Researcher: The target is a DUF1127 domain-containing protein from Rhodobacterales. Its site is mostly helical, mixing leucines with acidic residues.

Target sequence: MAYANITEHLGHGLTARIRTALDAYKAARTQRAEYRRTVDELSNLSDRELTDLGLGRYDIPEVARRHVYGH

Starting nanobody: QVQLVESGGGLVQAGDSLTLSCAASGRTDSIKVMGWFRQHPGKEREFVASILWSIGLSYYADSVKGRFTISRDDVKNMVYLQMNSLKPEDTAVYYCAADLGYRRVIRPSEAAYWGQGTQVTVSS

Here is the predicted structure of the unmutated complex.
């Protein structure tokens, strides 16, 4: 009885940890996809268009990272 | 060919928040940047904020940075300006504008389309 209760409690905690890990994985996938899309969109702009945005072509990775990840 | 209609203006007190909306309609597929300007009494229009339509990258005037947030809903063709911690000096007519080119700070002469404006009045 006590052993079964301990096992059930550990199973419940493991299920919650798995759910948390899945949520984090989905969030990370979404951010990676958004980052790639941002880089692709900016990379397709001409040098003149980038200059009009105040960007150099070599700034794109940093700007996209800051936009998507906040840092 | 593109119509911009602002809404959400009004009279509020200092410290209050207000959200402005701009609905874009017509042939909107060529719009690259949307933005907000404001015009104080007796002054020229000044840039407030802009957003790149495709990716949501935004830019702000220094005077509103940290207090105002621009956002968009590209499904509904809506642009929003969330204005927090409003001050009497934010009193102005607010205009929605659209640019067909990629410009970080839209100049009034470069905007292709303008809305009619919505009055925001912040009393002390």
């Amino acid at each position: 009885m006590a052993y079964a209760n301990i096992t059930e409690h550990l199973g419940h905690g493991l299920t919650a940890r798995i759910r948390t890990a899945l949520d984090a994985y989905k969030a990370a996938r979404t951010q990676r996809a958004e980052y790639r899309r941002t880089v692709d969109e900016l990379s397709n702009l001409s040098d003149r268009e980038l200059t009009d945005l105040g960007l150099g072509r070599y700034d794109i990775p940093e700007v996209a990272r800051r936009h998507v990840y906040g840092h | 060919q593109v119509q911009l209609v602002e809404s959400g203006g009004g009279l509020v007190q200092a410290g209050d928040s207000l959200t402005l909306s701009c609905a874009a309609s017509g042939r909107t597929d060529s719009i690259k940047v949307m933005g907000w300007f404001r015009q104080h009494p007796g002054k020229e229009r000044e840039f407030v904020a802009s957003i790149l339509w495709s990716i949501g990258l935004s830019y702000y005037a220094d005077s509103v940075k940290g207090r105002f947030t621009i956002s968009r809903d590209d499904v509904k063709n809506m642009v929003y300006l969330q204005m927090n911690s409003l001050k009497p000096e934010d009193t102005a007519v607010y205009y929605c504008a659209a640019d067909l080119g990629y410009r970080r700070v839209i100049r009034p002469s470069e905007a292709a389309y303008w809305g009619q404006g919505t009055q925001v009045t912040v009393s002390s």

Modeller: All structures and outcomes here are computed predictions, and experiments might show otherwise. Numbering runs sequentially along each chain, without an antibody scheme. Each round modifies the incumbent, the best design so far.

Researcher: The first round changes the binder's Y to L at position 59 and Y to T at position 102. Y59, in CDR2, grazes target L53, while Y102, in CDR3, rests against target L45, E49 and L53. Better binder, worse, or equivalent?

Modeller: Predicted worse, with no reliable placement on the target. Threonine may be too short to cover that patch, though either substitution could be responsible.

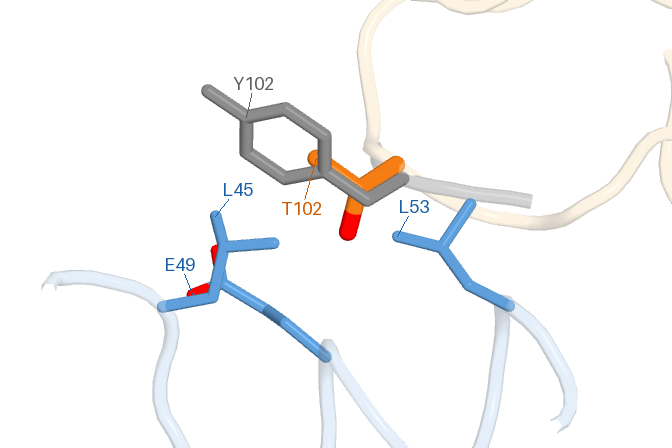
Y to T at position 102, with the old side chain gray, the new one orange, and target L45, E49 and L53 blue. In every panel, a dashed line is a polar contact in that particular model; the text follows the consensus of the predictions, so the two can differ.

Researcher: Take I to L at position 55 with Y to V at position 102. Binder I55 nestles against target T38, E41 and L42, and its backbone hydrogen-bonds to target H67. Does recognition improve?

Modeller: No, predicted recognition worsens, and the pose is uncertain. Both replacements are hydrophobic, so shape probably matters too.

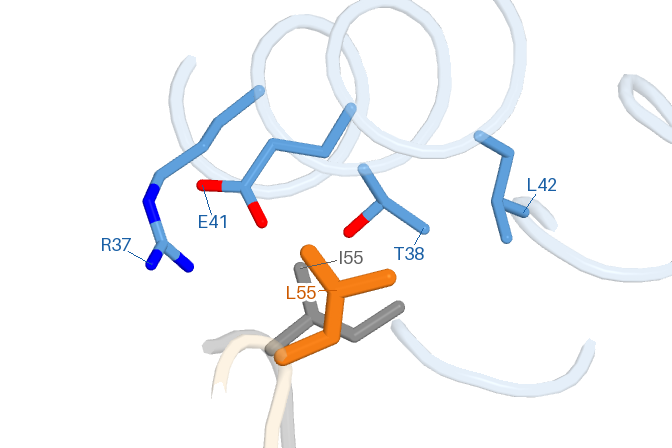
I to L at position 55, beside target R37, T38, E41 and L42.

Researcher: Binder L52, in CDR2, leans on target L53. Rate L to Y at position 52: helps, hurts, or neutral?

Modeller: It hurts in the prediction, leaving no convincing pose. The larger ring may be hard to accommodate with the loops as they stand.

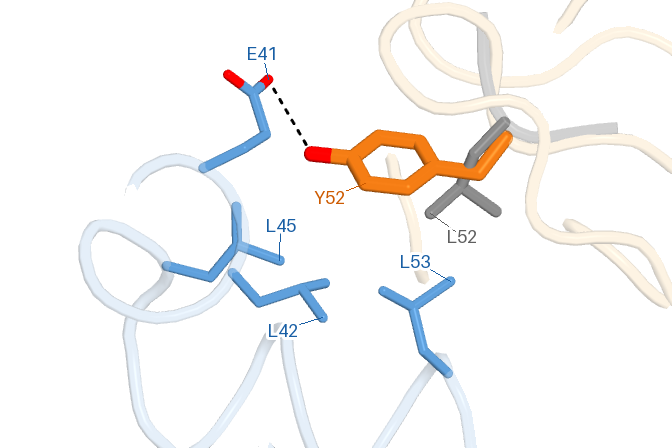
L to Y at position 52, near target E41, L42, L45 and L53.

Researcher: Consider Y to R at position 59, Y to R at position 102 and R to K at position 103. Both tyrosines touch target L53, and binder R103 lies against target D52. Is this a better binder?

Modeller: No, a worse one is predicted, without a dependable pose. Extra positive charge is apparently not enough, even at an acidic site.

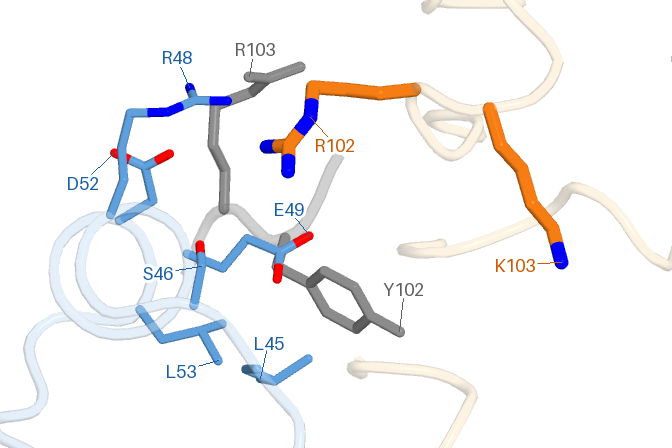
Y to R at position 102 and R to K at position 103, overlaid on the earlier pose near target E49, D52 and L53.

Researcher: Binder R104 contacts target L53 and shares a backbone-to-backbone hydrogen bond with target D52. Is R to N at position 104 expected to increase affinity?

Modeller: No, little change is expected, so the starting design remains the incumbent. N104 makes no steady contact here, but binder V105 settles against target L53, perhaps compensating.

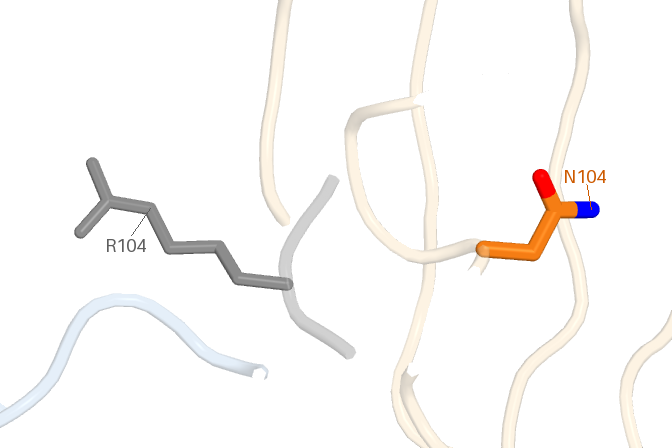
R to N at position 104, with the old binder overlaid on the new pose.

Researcher: Evaluate S to E at position 54 with R to N at position 103. The serine brushes target E41, and the arginine meets target D52. Better, worse, or equivalent?

Modeller: Computed to be worse, with no clear binding mode. The glutamate may repel target E41, and losing arginine removes a positive charge beside target D52.

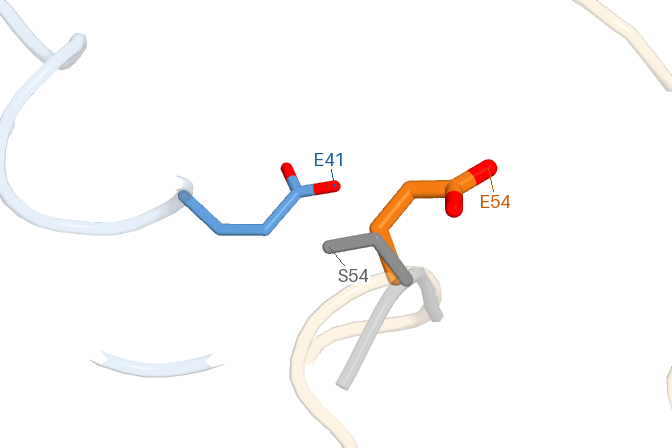
S to E at position 54, overlaid on the earlier pose beside target E41.

Researcher: This round has L to N at position 52, I to Y at position 55 and Y to N at position 59. Binder L52 and Y59 touch target L53, while the isoleucine sits against target T38, E41 and L42. Does recognition improve?

Modeller: No, modelled recognition worsens, and placement is unreliable. Lost hydrophobic contact or crowding at position 55 could contribute.

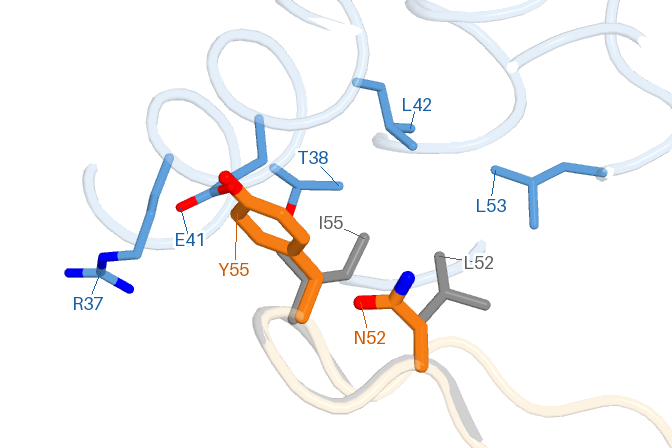
I to Y at position 55 and L to N at position 52, overlaid on the earlier pose near target T38, E41, L42 and L53.

Researcher: Rate Y to R at position 102 with R to H at position 104. The tyrosine covers target L45, E49 and L53, and binder R104 holds target D52's backbone.

Modeller: The pair is predicted to hurt. No trustworthy pose emerges, so the contacts cannot say which substitution is responsible.

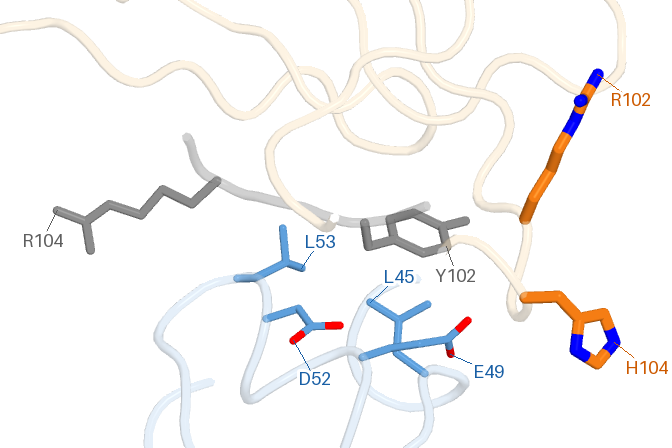
Y to R at position 102 and R to H at position 104, overlaid on the earlier pose near target L45, E49, D52 and L53.

Researcher: Binder E110, in CDR3, has no lasting target contact. Does E to D at position 110 make a better binder?

Modeller: No, it is predicted to be about the same and is not kept. Aspartate retains the charge and also makes no steady contact, which probably explains the tolerance.

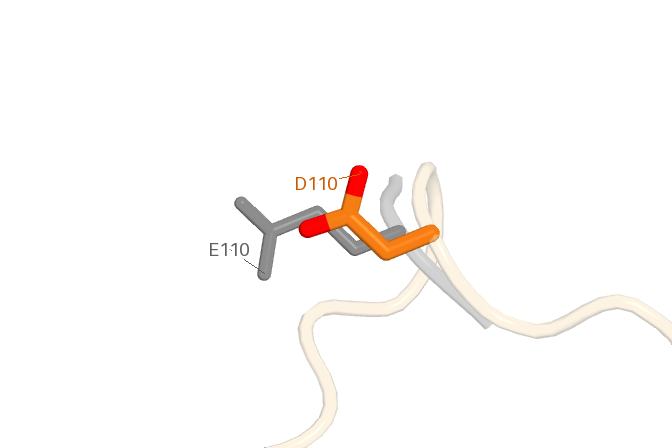
E to D at position 110, with no target residue close enough to draw.

Researcher: Take L to V at position 52, I to H at position 55 and G to Y at position 56. The leucine meets target L53, the isoleucine meets the helix around target L42, and the glycine skims target H67. Should affinity increase?

Modeller: No, a decrease is expected, with no settled pose. Histidine may suit that helix poorly, or the loop may need glycine's flexibility.

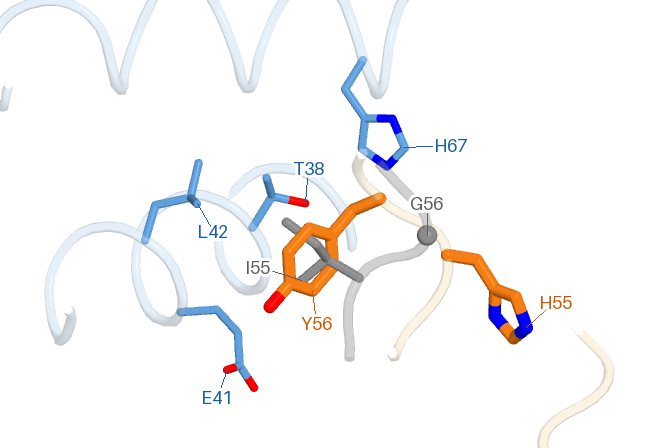
I to H at position 55 and G to Y at position 56, overlaid on the earlier pose near target T38, E41, L42 and H67.

Researcher: Evaluate L to S at position 52 alone, where the leucine rests on target L53.

Modeller: A worse binder in the prediction, and not confidently placed. Small, polar serine probably offers target L53 too little nonpolar surface.

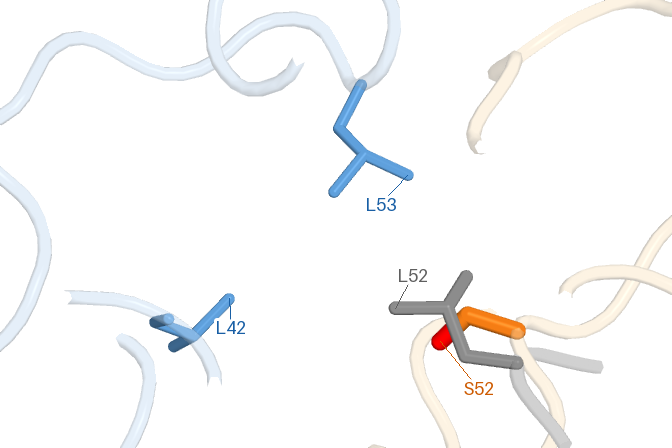
L to S at position 52, beside target L42 and L53.

Researcher: Consider L to G at position 57, Y to W at position 102 and R to L at position 103. Binder L57 presses on target V63 and H67, the tyrosine on target L45, E49 and L53, and the arginine on target D52. Does recognition improve?

Modeller: No, computed recognition worsens, and no firm placement emerges. Glycine removes a hydrophobic side chain from CDR2, though tryptophan's bulk or the lost charge could also matter.

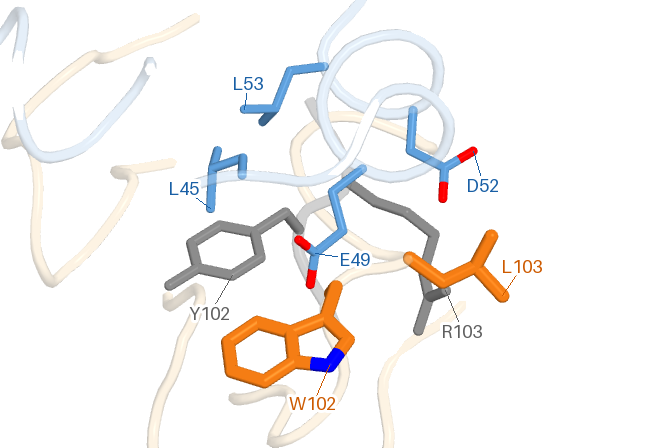
Y to W at position 102 and R to L at position 103, overlaid on the earlier pose near target L45, E49, D52 and L53.

Researcher: Rate Y to L at position 59, Y to E at position 102 and R to K at position 103. Together, the original residues touch target L45, E49, D52 and L53.

Modeller: The set is predicted to hurt, and the binding mode is unclear. One plausible cause is placing glutamate near the negative charges of target E49 and D52.

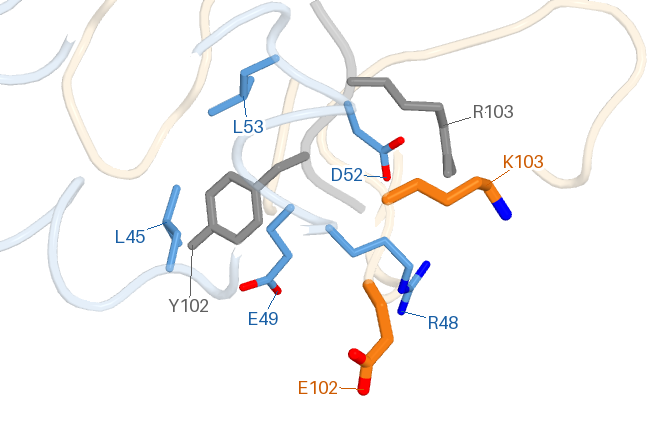
Y to E at position 102 and R to K at position 103, overlaid on the earlier pose near target L45, E49, D52 and L53.

Researcher: Combine L to S at position 52, S to Y at position 54 and G to A at position 56. The original residues touch target L53, E41 and H67 respectively, the latter two lightly. Is this a better binder?

Modeller: No, it is modelled as worse, leaving the pose in doubt. Serine at 52 is unfavorable alone, and the other substitutions do not rescue it.

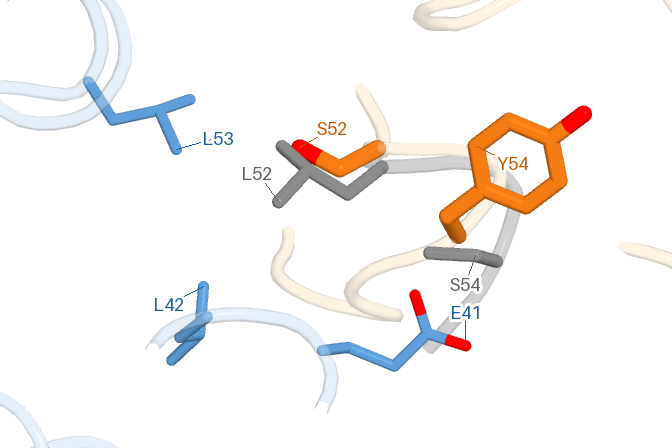
S to Y at position 54 and L to S at position 52, overlaid on the earlier pose near target E41, L42 and L53.

Researcher: Take I to N at position 55, L to H at position 57 and R to N at position 104. The two CDR2 residues cover target T38, E41, L42, V63 and H67, and the arginine meets target D52 and L53. Should affinity increase?

Modeller: No, a decrease is expected, without a credible pose. Asparagine at 104 is about neutral alone, which points toward the two polar replacements for hydrophobic residues in CDR2.

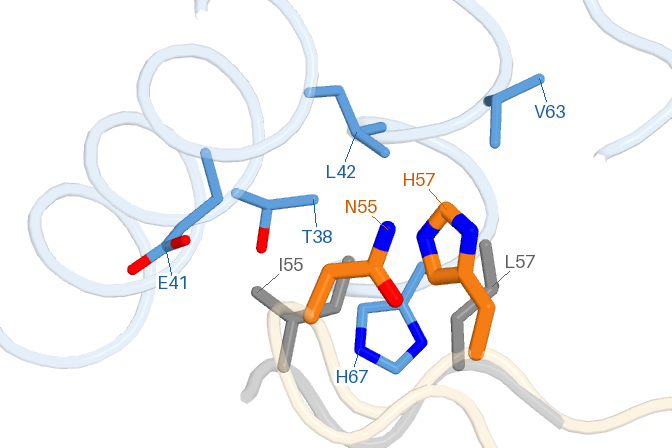
I to N at position 55 and L to H at position 57, overlaid on the earlier pose near target T38, E41, L42, V63 and H67.

Researcher: Evaluate L to V at position 52 with R to T at position 104. Both original residues lean on target L53, and the arginine's backbone bonds to target D52.

Modeller: A better binder is predicted, and it becomes the incumbent. Binder V52 only grazes target L53 and T104 has no lasting contact, but binder Y59 gains a hydrogen bond to target L53's backbone. The smaller side chains may let the loops settle differently, though the contacts explain the gain only partly.

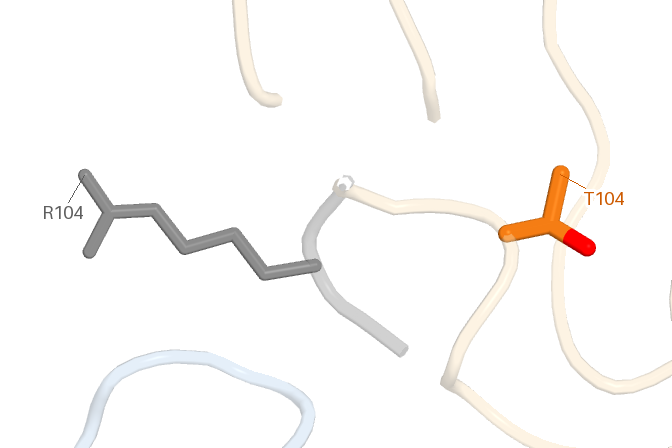
R to T at position 104, with the old binder overlaid on the new pose.

Researcher: Consider V to M at position 52 with G to K at position 56. The valine brushes target L53, and the glycine skims target H67. Does recognition improve?

Modeller: No, predicted recognition worsens, with uncertain placement. Every replacement of binder G56 so far accompanies a loss, suggesting the loop needs glycine, but none is tested alone.

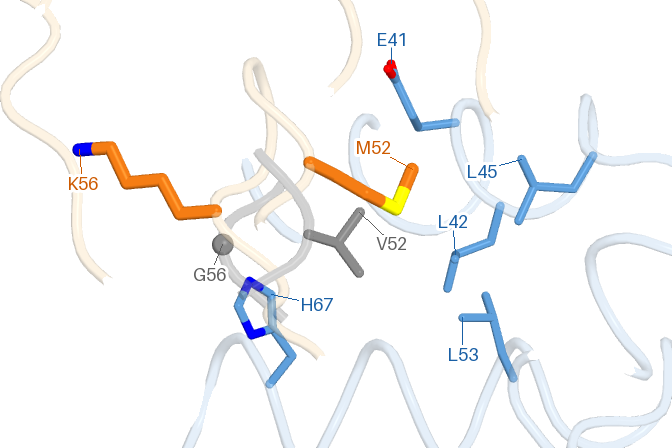
V to M at position 52 and G to K at position 56, near target E41, L42, L45, L53 and H67.

Researcher: Binder T104 makes no steady contact with the target. Rate T to N at position 104: helps, hurts, or neutral?

Modeller: It helps in the prediction and is carried forward. N104 restores the backbone-to-backbone bond with target D52, hydrogen-bonds to target L53's backbone and rests against that leucine. Asparagine makes none of these contacts in the starting background, so its value seems to depend on position 52, now valine instead of leucine.

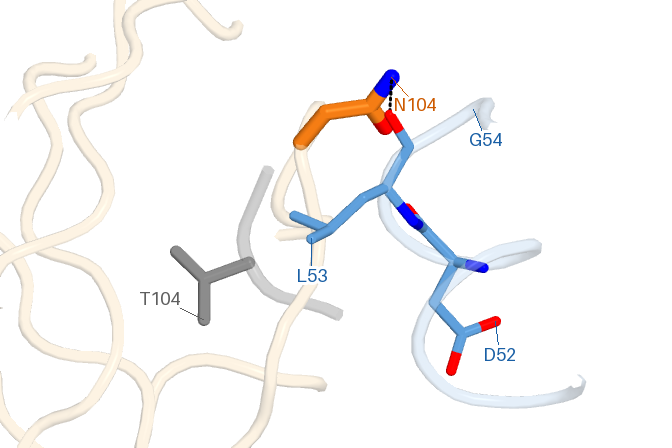
T to N at position 104, with the old binder overlaid on the new pose near target D52, L53 and G54.

Researcher: Take V to Y at position 52, G to L at position 101 and Y to R at position 102. The valine grazes target L53, the glycine has no stable contact, and the tyrosine covers target L45, E49 and L53. Is this a better binder?

Modeller: Yes, it is predicted to be, and all three are kept. Binder Y52 hydrogen-bonds to target E41 and lies against E41 and L53. Binder R102 forms a salt bridge with target E49 while still covering L45 and L53. Binder L101 makes no steady contact, and Y59 loses its hydrogen bond.

Tyrosine and arginine each pair nonpolar surface with a polar tip, which plausibly suits leucines bordered by glutamates. Yet both appear in earlier losing designs, so context probably matters, and no single substitution can take the credit.

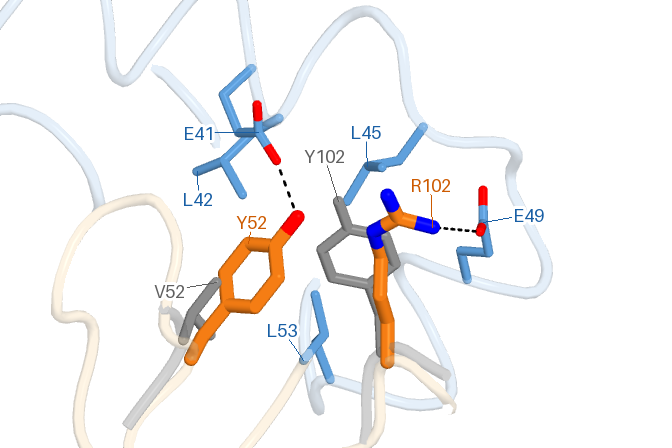
Y to R at position 102 and V to Y at position 52, near target E41, L42, L45, E49 and L53.

Researcher: Which design is best overall?

Modeller: That last incumbent, with Y52, L101, R102 and N104 as its differences from the start. It is predicted to bind far better than the starting nanobody, with moderate confidence in the interface.

Final nanobody: QVQLVESGGGLVQAGDSLTLSCAASGRTDSIKVMGWFRQHPGKEREFVASIYWSIGLSYYADSVKGRFTISRDDVKNMVYLQMNSLKPEDTAVYYCAADLLRRNVIRPSEAAYWGQGTQVTVSS

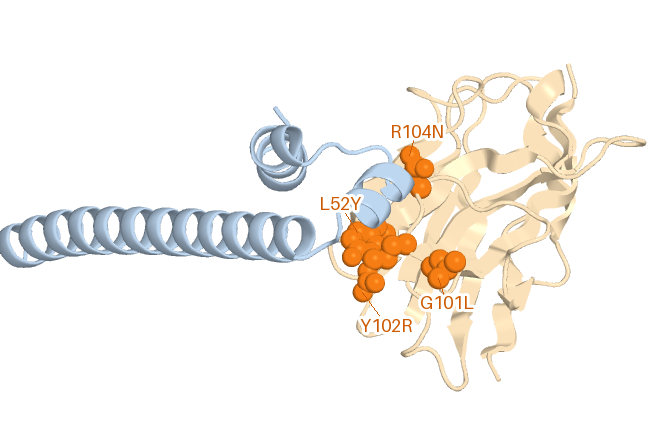
The whole final complex, with the target pale blue, the binder pale orange, and side chains that differ from the start as orange spheres.

Researcher: What does this target want from a binder?

Modeller: The predictions favor covering its leucines while offering polar partners to the acidic residues around them. In CDR2, that means hydrophobic I55 against target T38, E41 and L42, and L57 against target V63 and H67, with the binder's Y52 and S54 hydrogen-bonding to target E41. In CDR3, it means a long, positive R102 reaching target E49, R103 beside target D52, and a compact, polar N104 engaging the backbone of target D52 and L53.

They disfavor serine at binder position 52 and, on the weaker evidence of combined substitutions, acidic residues at 54 or 102 and replacement of I55, G56, L57 or R103. They favor Y52 and R102 only as a set with L101 and N104, since tyrosine at 52 alone makes the starting design worse.